# Side-chain preferences of a minibinder against MsrA

## The target surface and the starting interface

The surface covered by the binder on peptide methionine sulfoxide reductase MsrA was formed by helices and their adjoining loops, with prolines, leucines and a phenylalanine lying among charged and polar residues. The binder was a helical miniprotein of 75 residues. All structures and binding outcomes described here came from computation, and none was measured experimentally.

Target sequence: MEKATFAGGCFWCMVTPFDELPGIEGIVSGYAGGETENPSYEDIKTGTTGHREVVQITFEPDIFPYEKLLELYWQQIDPTDVEGQFHDRGPQYRTAIFYHNELQMEQAIESKKKLEQSGIFKKPIVTDILPAAPFYPAEDYHQDFHKKNPDEYKLDRKKSGRDEFIKEHWD

Starting binder sequence: SFRDLSDEQKDRRALMWVDPGFFDAVVREVRRRAVAEGNGGRFSTADFYEVMRELIPRYSPEERARFRERLLRRQ

This is the structural model for those sequences.
């Protein structure tokens, strides 16, 4: 088992498609990368804690390789956005890959380089590649929000523009 | 361990790990089926395994053996 930690904006949206992939043992929405200990959602919303909204995936790399998680991750985000993600603005929504070991770091760096070379995006790729930091699970209300509140989730995701962006760049 | 896996499990792991074309084909077909079924593009682990089961036989036994060998060398 390994952990993978991704920041891609709204952590309700970032749970899919990862939560139903083969070899995924769990996925938790949370906060990481800042200095504040045990932050609340309300603390994060201020944009002042240094934390980002993240999903942390527990996975079996023999079943689902980390490189393949990276390929899917890049397809979910706007990696050129320096100020947030879609309708969510602020540093807590900036994209990042938090690597948990040296191989993950190397694979993240190579995947970013390949994305830059692909020409899919016309602006620089600004997604941060950072060492893993303390992870704080978000409040229970936020866990599996897409399953618990499907109509609210669908409306929020539709209004965000994420799906239109994905379609425009990835087909 | 890898030696204790079924032949299907061995091929799934080897192809996922060592053949980029396999992963791309699986994801493309899973997404295509999800759209056609009206599930809002959602898919599950079972959907992945069903597509993998259908795609793996397109590789010869010799190709699958080579992929298994490449996987073992990487681990």

In the starting model, the binder's first helix placed R13 in a salt bridge with target D62, M16 against target F64 and P65, and W17 against target P65. On the second helix, F23 lay among target F64, K68, E71 and L72, D24 sat near target E71, and R31 formed a hydrogen bond with target Q75. In the following loop, F43 rested on target L21. On the third helix, T45 was hydrogen-bonded to the backbone of target E20 and L21, while T45, F48 and Y49 gathered around target P22.

At each step, a script mutated the parent sequence, meaning the best design up to that point, and the variant was compared with that parent.

## The binder's loop and the helix preceding it

Relative to the parent sequence, F43Y was predicted to disfavor complex formation with the target. The phenylalanine in the binder's loop had rested against target L21, whereas the tyrosine variant could not be placed on the target with confidence. Tyrosine differs only by a hydroxyl, which may have been costly to accommodate beside a nonpolar leucine. F43 was retained.

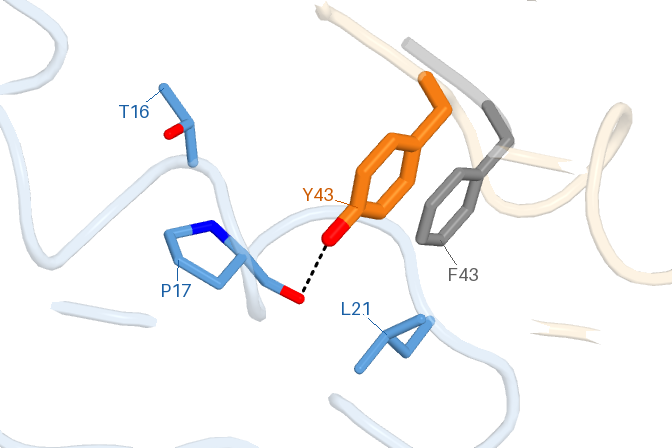
Binder mutation F43Y near target T16, P17 and L21, with the old side chain in gray, the new one in orange and target residues in blue. Throughout, dashed lines are the polar contacts of just the one model drawn; the discussion ignores those that don't recur across predictions.

Under S44T, the modelled interface became stronger. Both serine and threonine at this loop position only grazed target E20, so the contacts did not explain the gain. A β-branched side chain restricts the backbone and might have steadied the loop just ahead of binder T45. The mutation entered the parent sequence.

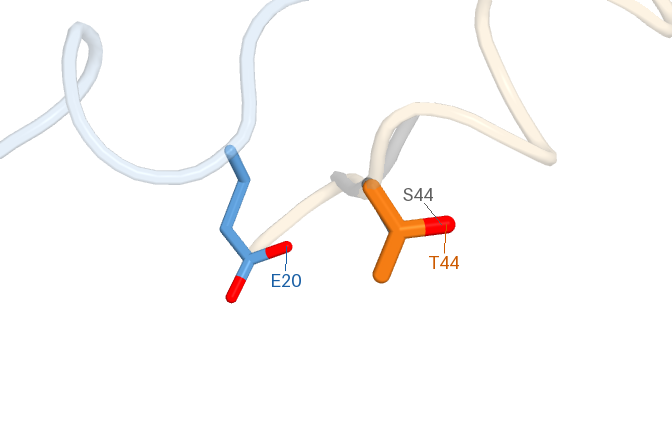
Binder mutation S44T beside target E20.

The E37A variant was computed to bind better than its parent. This position on the binder's second helix made no persistent contact with the target as either residue, suggesting an indirect effect. Alanine favors helices, and removing a negative charge could also have eased the approach to a target rich in acidic residues. E37A was carried forward.

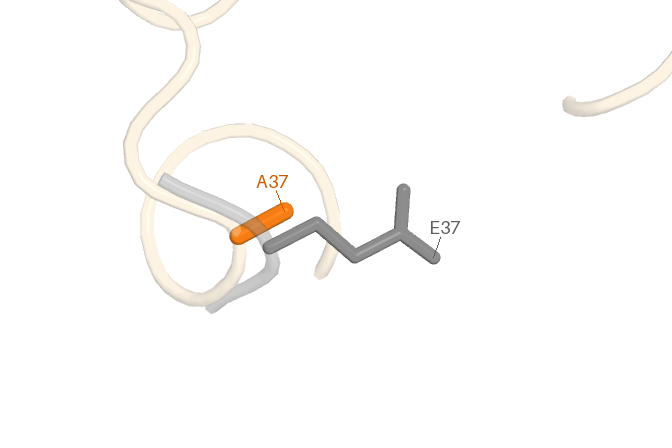
Binder mutation E37A, with no target residue close enough to be drawn.

## The third helix and the loop leading into it

The Y49K mutation was predicted to hurt binding severely. The tyrosine on the binder's third helix had lain against target P22, and with lysine no reliable bound arrangement emerged. Aromatic rings offer a flat face that pairs well with proline, for which a flexible, charged chain was probably a poor substitute. The parent sequence kept Y49.

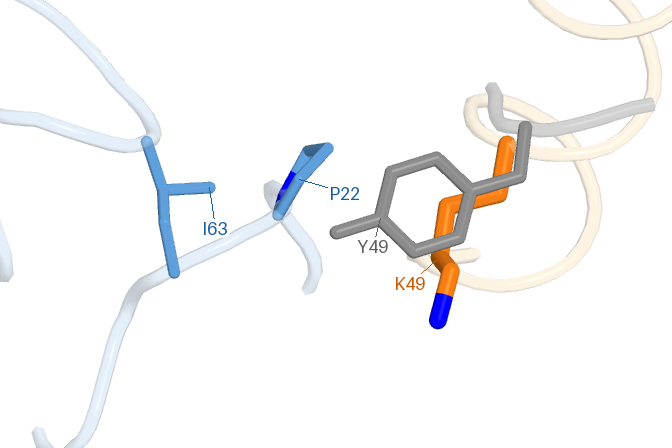
Binder mutation Y49K, laid onto the parent's pose, with target P22 and I63.

In the next step, N39R seemed to help greatly, as judged by predicted binding. Neither asparagine nor arginine at this loop position engaged the target steadily, and elsewhere binder W17 lost a contact with target P61. The contacts therefore offered no explanation. Long-range attraction to the acidic target was one possibility, and a shift in the loop's preferred shape was another. R39 became part of the parent sequence.

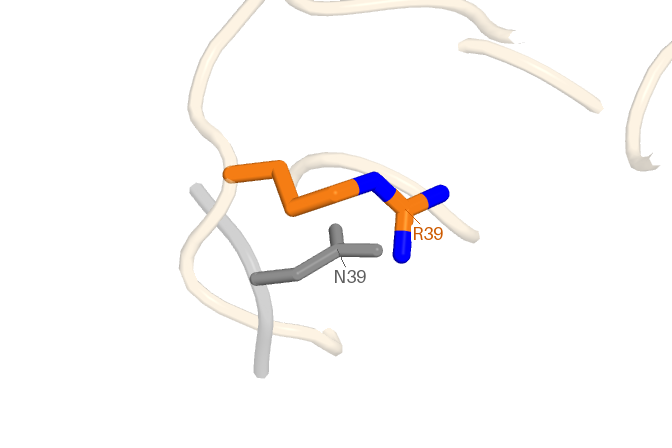
Binder mutation N39R, with no target residue within drawing range.

When F43T was introduced into the binder, predicted binding weakened sharply. In this parent the phenylalanine reached both target P17 and L21, but the threonine variant had no dependable placement. Threonine was probably too short and too polar to cover those residues. Together with F43Y, the result suggested a preference for a large, wholly nonpolar side chain, and F43 stayed.

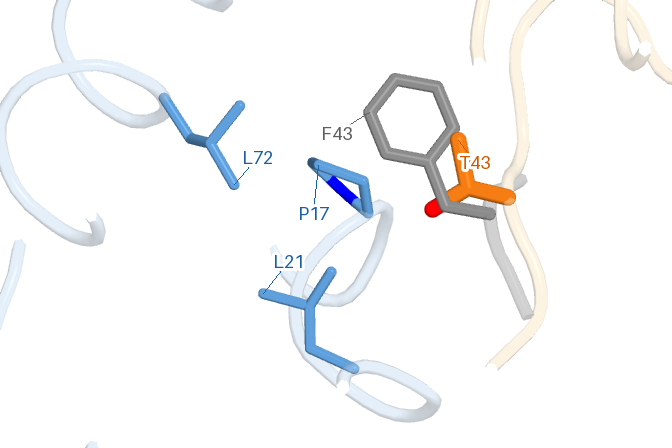
Binder mutation F43T, superimposed on the parent's pose, with target P17, L21 and L72.

Compared with the parent sequence, V18E/G41Q appeared in the models to favor complex formation. Position 18, on the binder's first helix, had no lasting target contact before or after. In the loop, G41 had only skirted target T16 and P17, whereas Q41 lay against target I166. Binder W17 also regained its contact with target P61, while binder F43 lost its contact with target L21. The longer reach of glutamine was a plausible source of the gain, but neither mutation was tested alone, so neither could be credited. Both were carried forward.

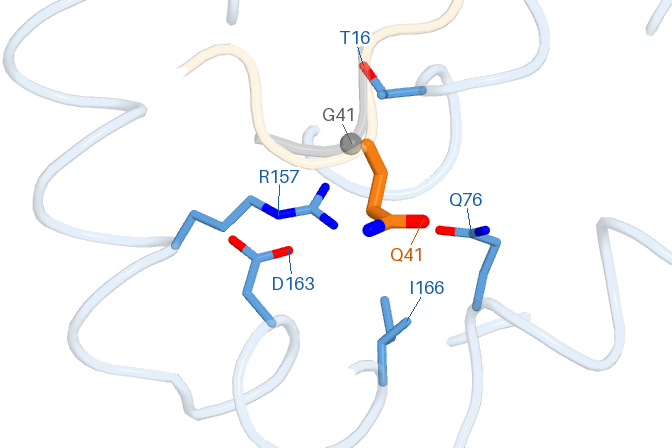
Binder mutation G41Q among target T16, Q76, R157, D163 and I166.

## Contacts made by the first and second helices

With W17Y/F23R, the interface was expected to become far weaker. Binder W17 had covered target P61, D62 and P65, hydrogen-bonding to the backbone of the first two, and binder F23 had nestled among target F64, K68, E71 and L72. The double mutant yielded no trustworthy model of the complex. Tyrosine may have failed to reproduce the indole's geometry, and arginine brought charge to a largely nonpolar contact, but this step could not separate the two effects. Neither mutation was kept.

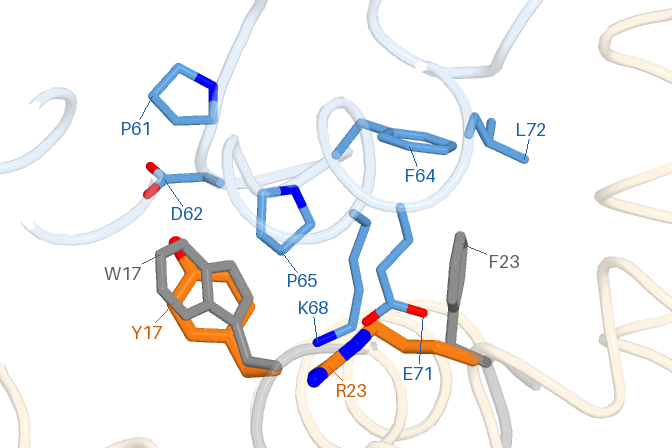
Binder mutations W17Y/F23R, laid onto the parent's pose, with target P61, D62, F64, P65, K68, E71 and L72.

For the D24N variant, computed binding was about the same as for the parent. The aspartate on the binder's second helix had sat close to the like charge of target E71, which the neutral asparagine merely brushed. Binder Q41 also gained a hydrogen bond to target Q76. These apparently favorable changes brought no clear benefit, perhaps because water already screened the repulsion. The parent sequence retained D24.

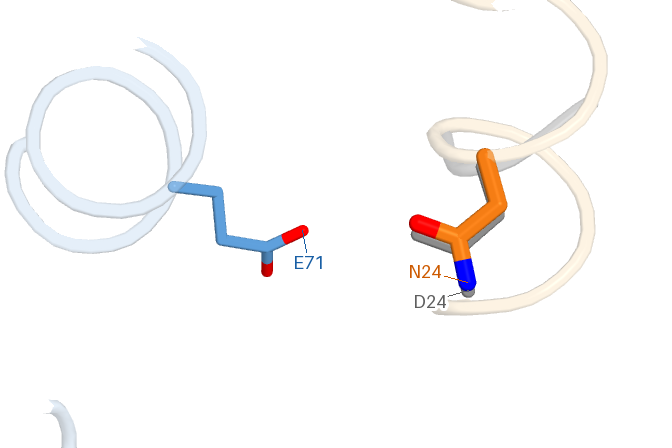
Binder mutation D24N beside target E71.

The M16V/T44M pair badly hurt predicted binding. Binder M16 had stretched across target F64 and P65, and binder T44 was by now resting against target E20. No convincing bound position was found for the variant. Valine is shorter than methionine and less suited to a helix, while methionine at position 44 lacked the branching that may have steadied the loop. Either or both could have been responsible, and the pair was discarded.

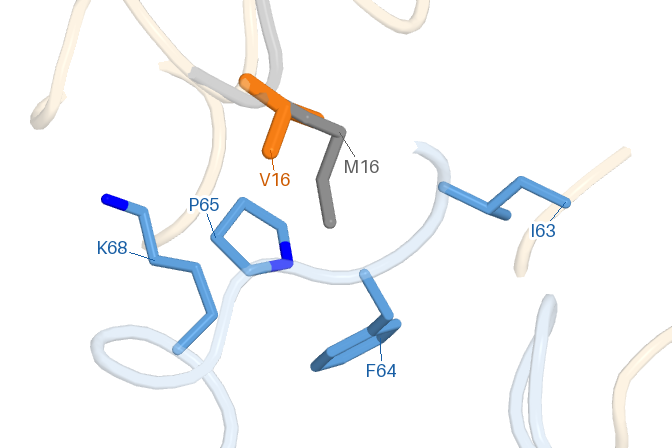
Binder mutation M16V, overlaid on the parent's pose, with target I63, F64, P65 and K68.

The R31K mutation seemed, in the calculations, to hurt a great deal. Arginine on the binder's second helix had formed a hydrogen bond with target Q75, which lysine scarcely reached. Binder Q41 also lost its contact with target I166, although binder F43 recovered one with target L21. Because the positive charge was conserved, the loss pointed to arginine's length and hydrogen-bonding geometry as the useful features. R31 was retained.

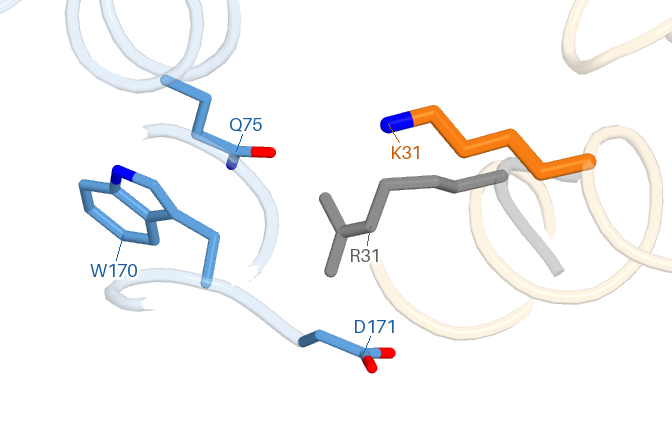
Binder mutation R31K near target Q75, W170 and D171.

## Aromatic and charged contacts across the interface

When Y49F was introduced, binding to the target was predicted to weaken greatly. Phenylalanine still lay against target P22, as tyrosine had. Elsewhere, binder R31 gained a salt bridge with target D171, and binder W17 lost its hydrogen bond to the backbone of target P61. The local contacts did not account for so large a loss. The hydroxyl appeared to matter, possibly through the overall seating of the binder, and Y49 remained in the parent sequence.

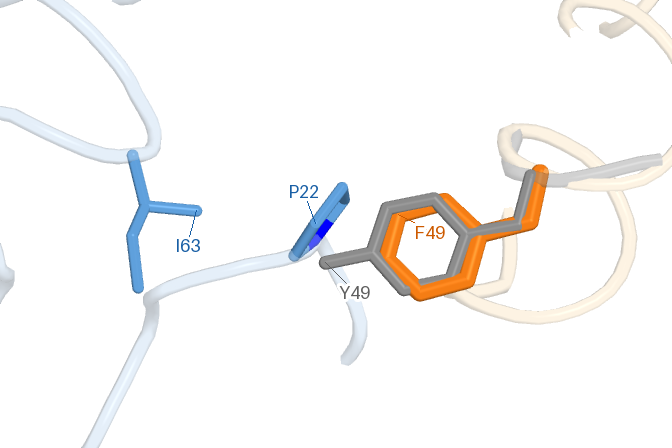
Binder mutation Y49F with target P22 and I63.

Relative to the parent sequence, F23E was computed to strongly disfavor complex formation. The phenylalanine had fitted against target F64, K68, E71 and L72, and the glutamate variant could not be positioned reliably. The mutation removed a broad hydrophobic surface and would have placed a carboxylate near both nonpolar side chains and the acidic target E71, probably an unfavorable setting. It was not adopted.

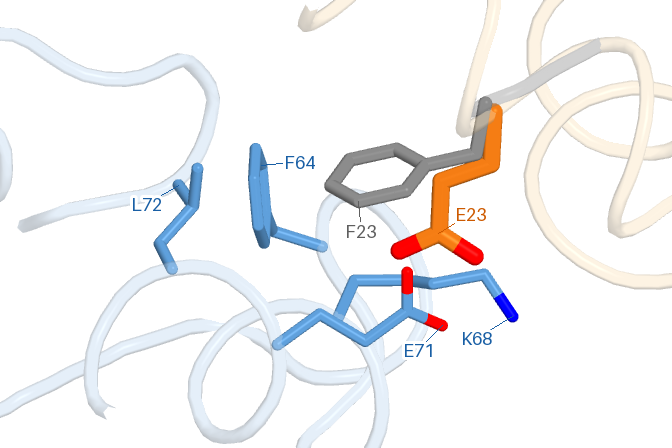
Binder mutation F23E, superimposed on the parent's pose, with target F64, K68, E71 and L72.

Under R42Y, the predicted interface became weaker. Arginine in the binder's loop had leaned on target T16 and formed a salt bridge with target E20. Tyrosine lay against E20 but could not pair with its charge, which probably explained the decline despite a renewed contact between binder F43 and target L21. R42 was kept.

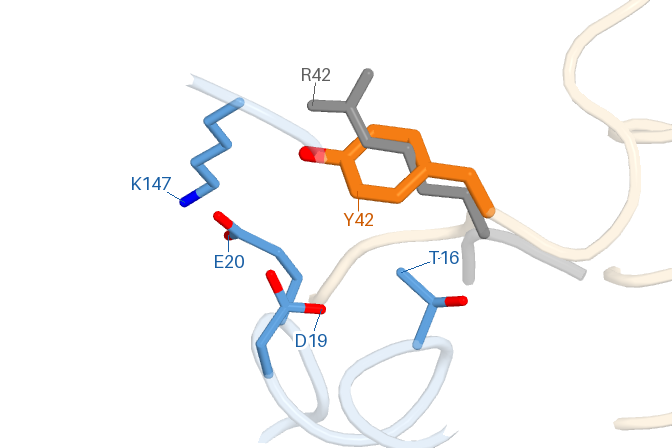
Binder mutation R42Y near target T16, D19, E20 and K147.

The W17N variant was predicted to bind far worse than its parent. Tryptophan on the binder's first helix had spread over target P61, D62 and P65 and formed hydrogen bonds to the backbone of P61 and D62. Asparagine made only glancing contact with D62 and P65. Although it can donate hydrogen bonds, it was presumably too small to reach the same backbone groups or cover the prolines. The parent sequence was left unchanged.

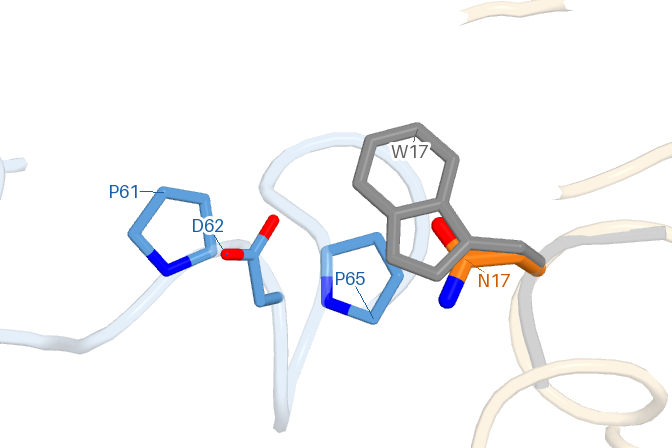
Binder mutation W17N with target P61, D62 and P65.

## The interface as a whole

The best design carried V18E/E37A/N39R/G41Q/S44T. It was predicted to bind far better than the starting design, and its interface was modelled with confidence.

Final binder sequence: SFRDLSDEQKDRRALMWEDPGFFDAVVREVRRRAVAAGRGQRFTTADFYEVMRELIPRYSPEERARFRERLLRRQ

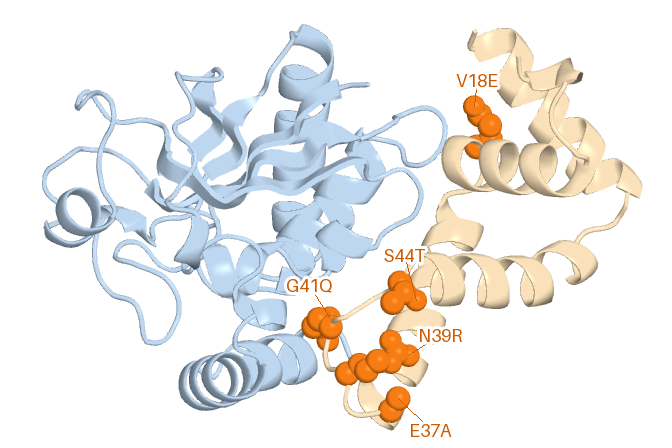
The whole final complex, with the target in pale blue, the binder in pale orange and side chains that differ from the start as orange spheres.

The predictions favored aromatic binder side chains on the target's prolines and hydrophobic residues: tryptophan at position 17 over target P61 and P65, phenylalanine at 23 against target F64 and L72, phenylalanine at 43 beside target P17, and tyrosine at 49 on target P22. They also favored arginine at 31 for its hydrogen bond to target Q75, and at 42 for its salt bridge with target E20. Binder M16, T45 and F48 made contacts in both the starting and final models, but M16 was changed only in a pair and the other two were never varied.

Around these contacts, the models preferred alanine at binder position 37, arginine at 39 and threonine at 44, probably for indirect reasons, and favored E18 and Q41 as a pair. Neutralizing binder D24 made little difference. The changes to avoid, according to the predictions, were replacing the interface aromatics with small or charged residues and giving up either R31 or R42. Even the conservative mutations F43Y, Y49F and R31K lowered predicted binding, suggesting that this surface called for particular side-chain shapes and hydrogen-bonding groups as well as the appropriate chemical class.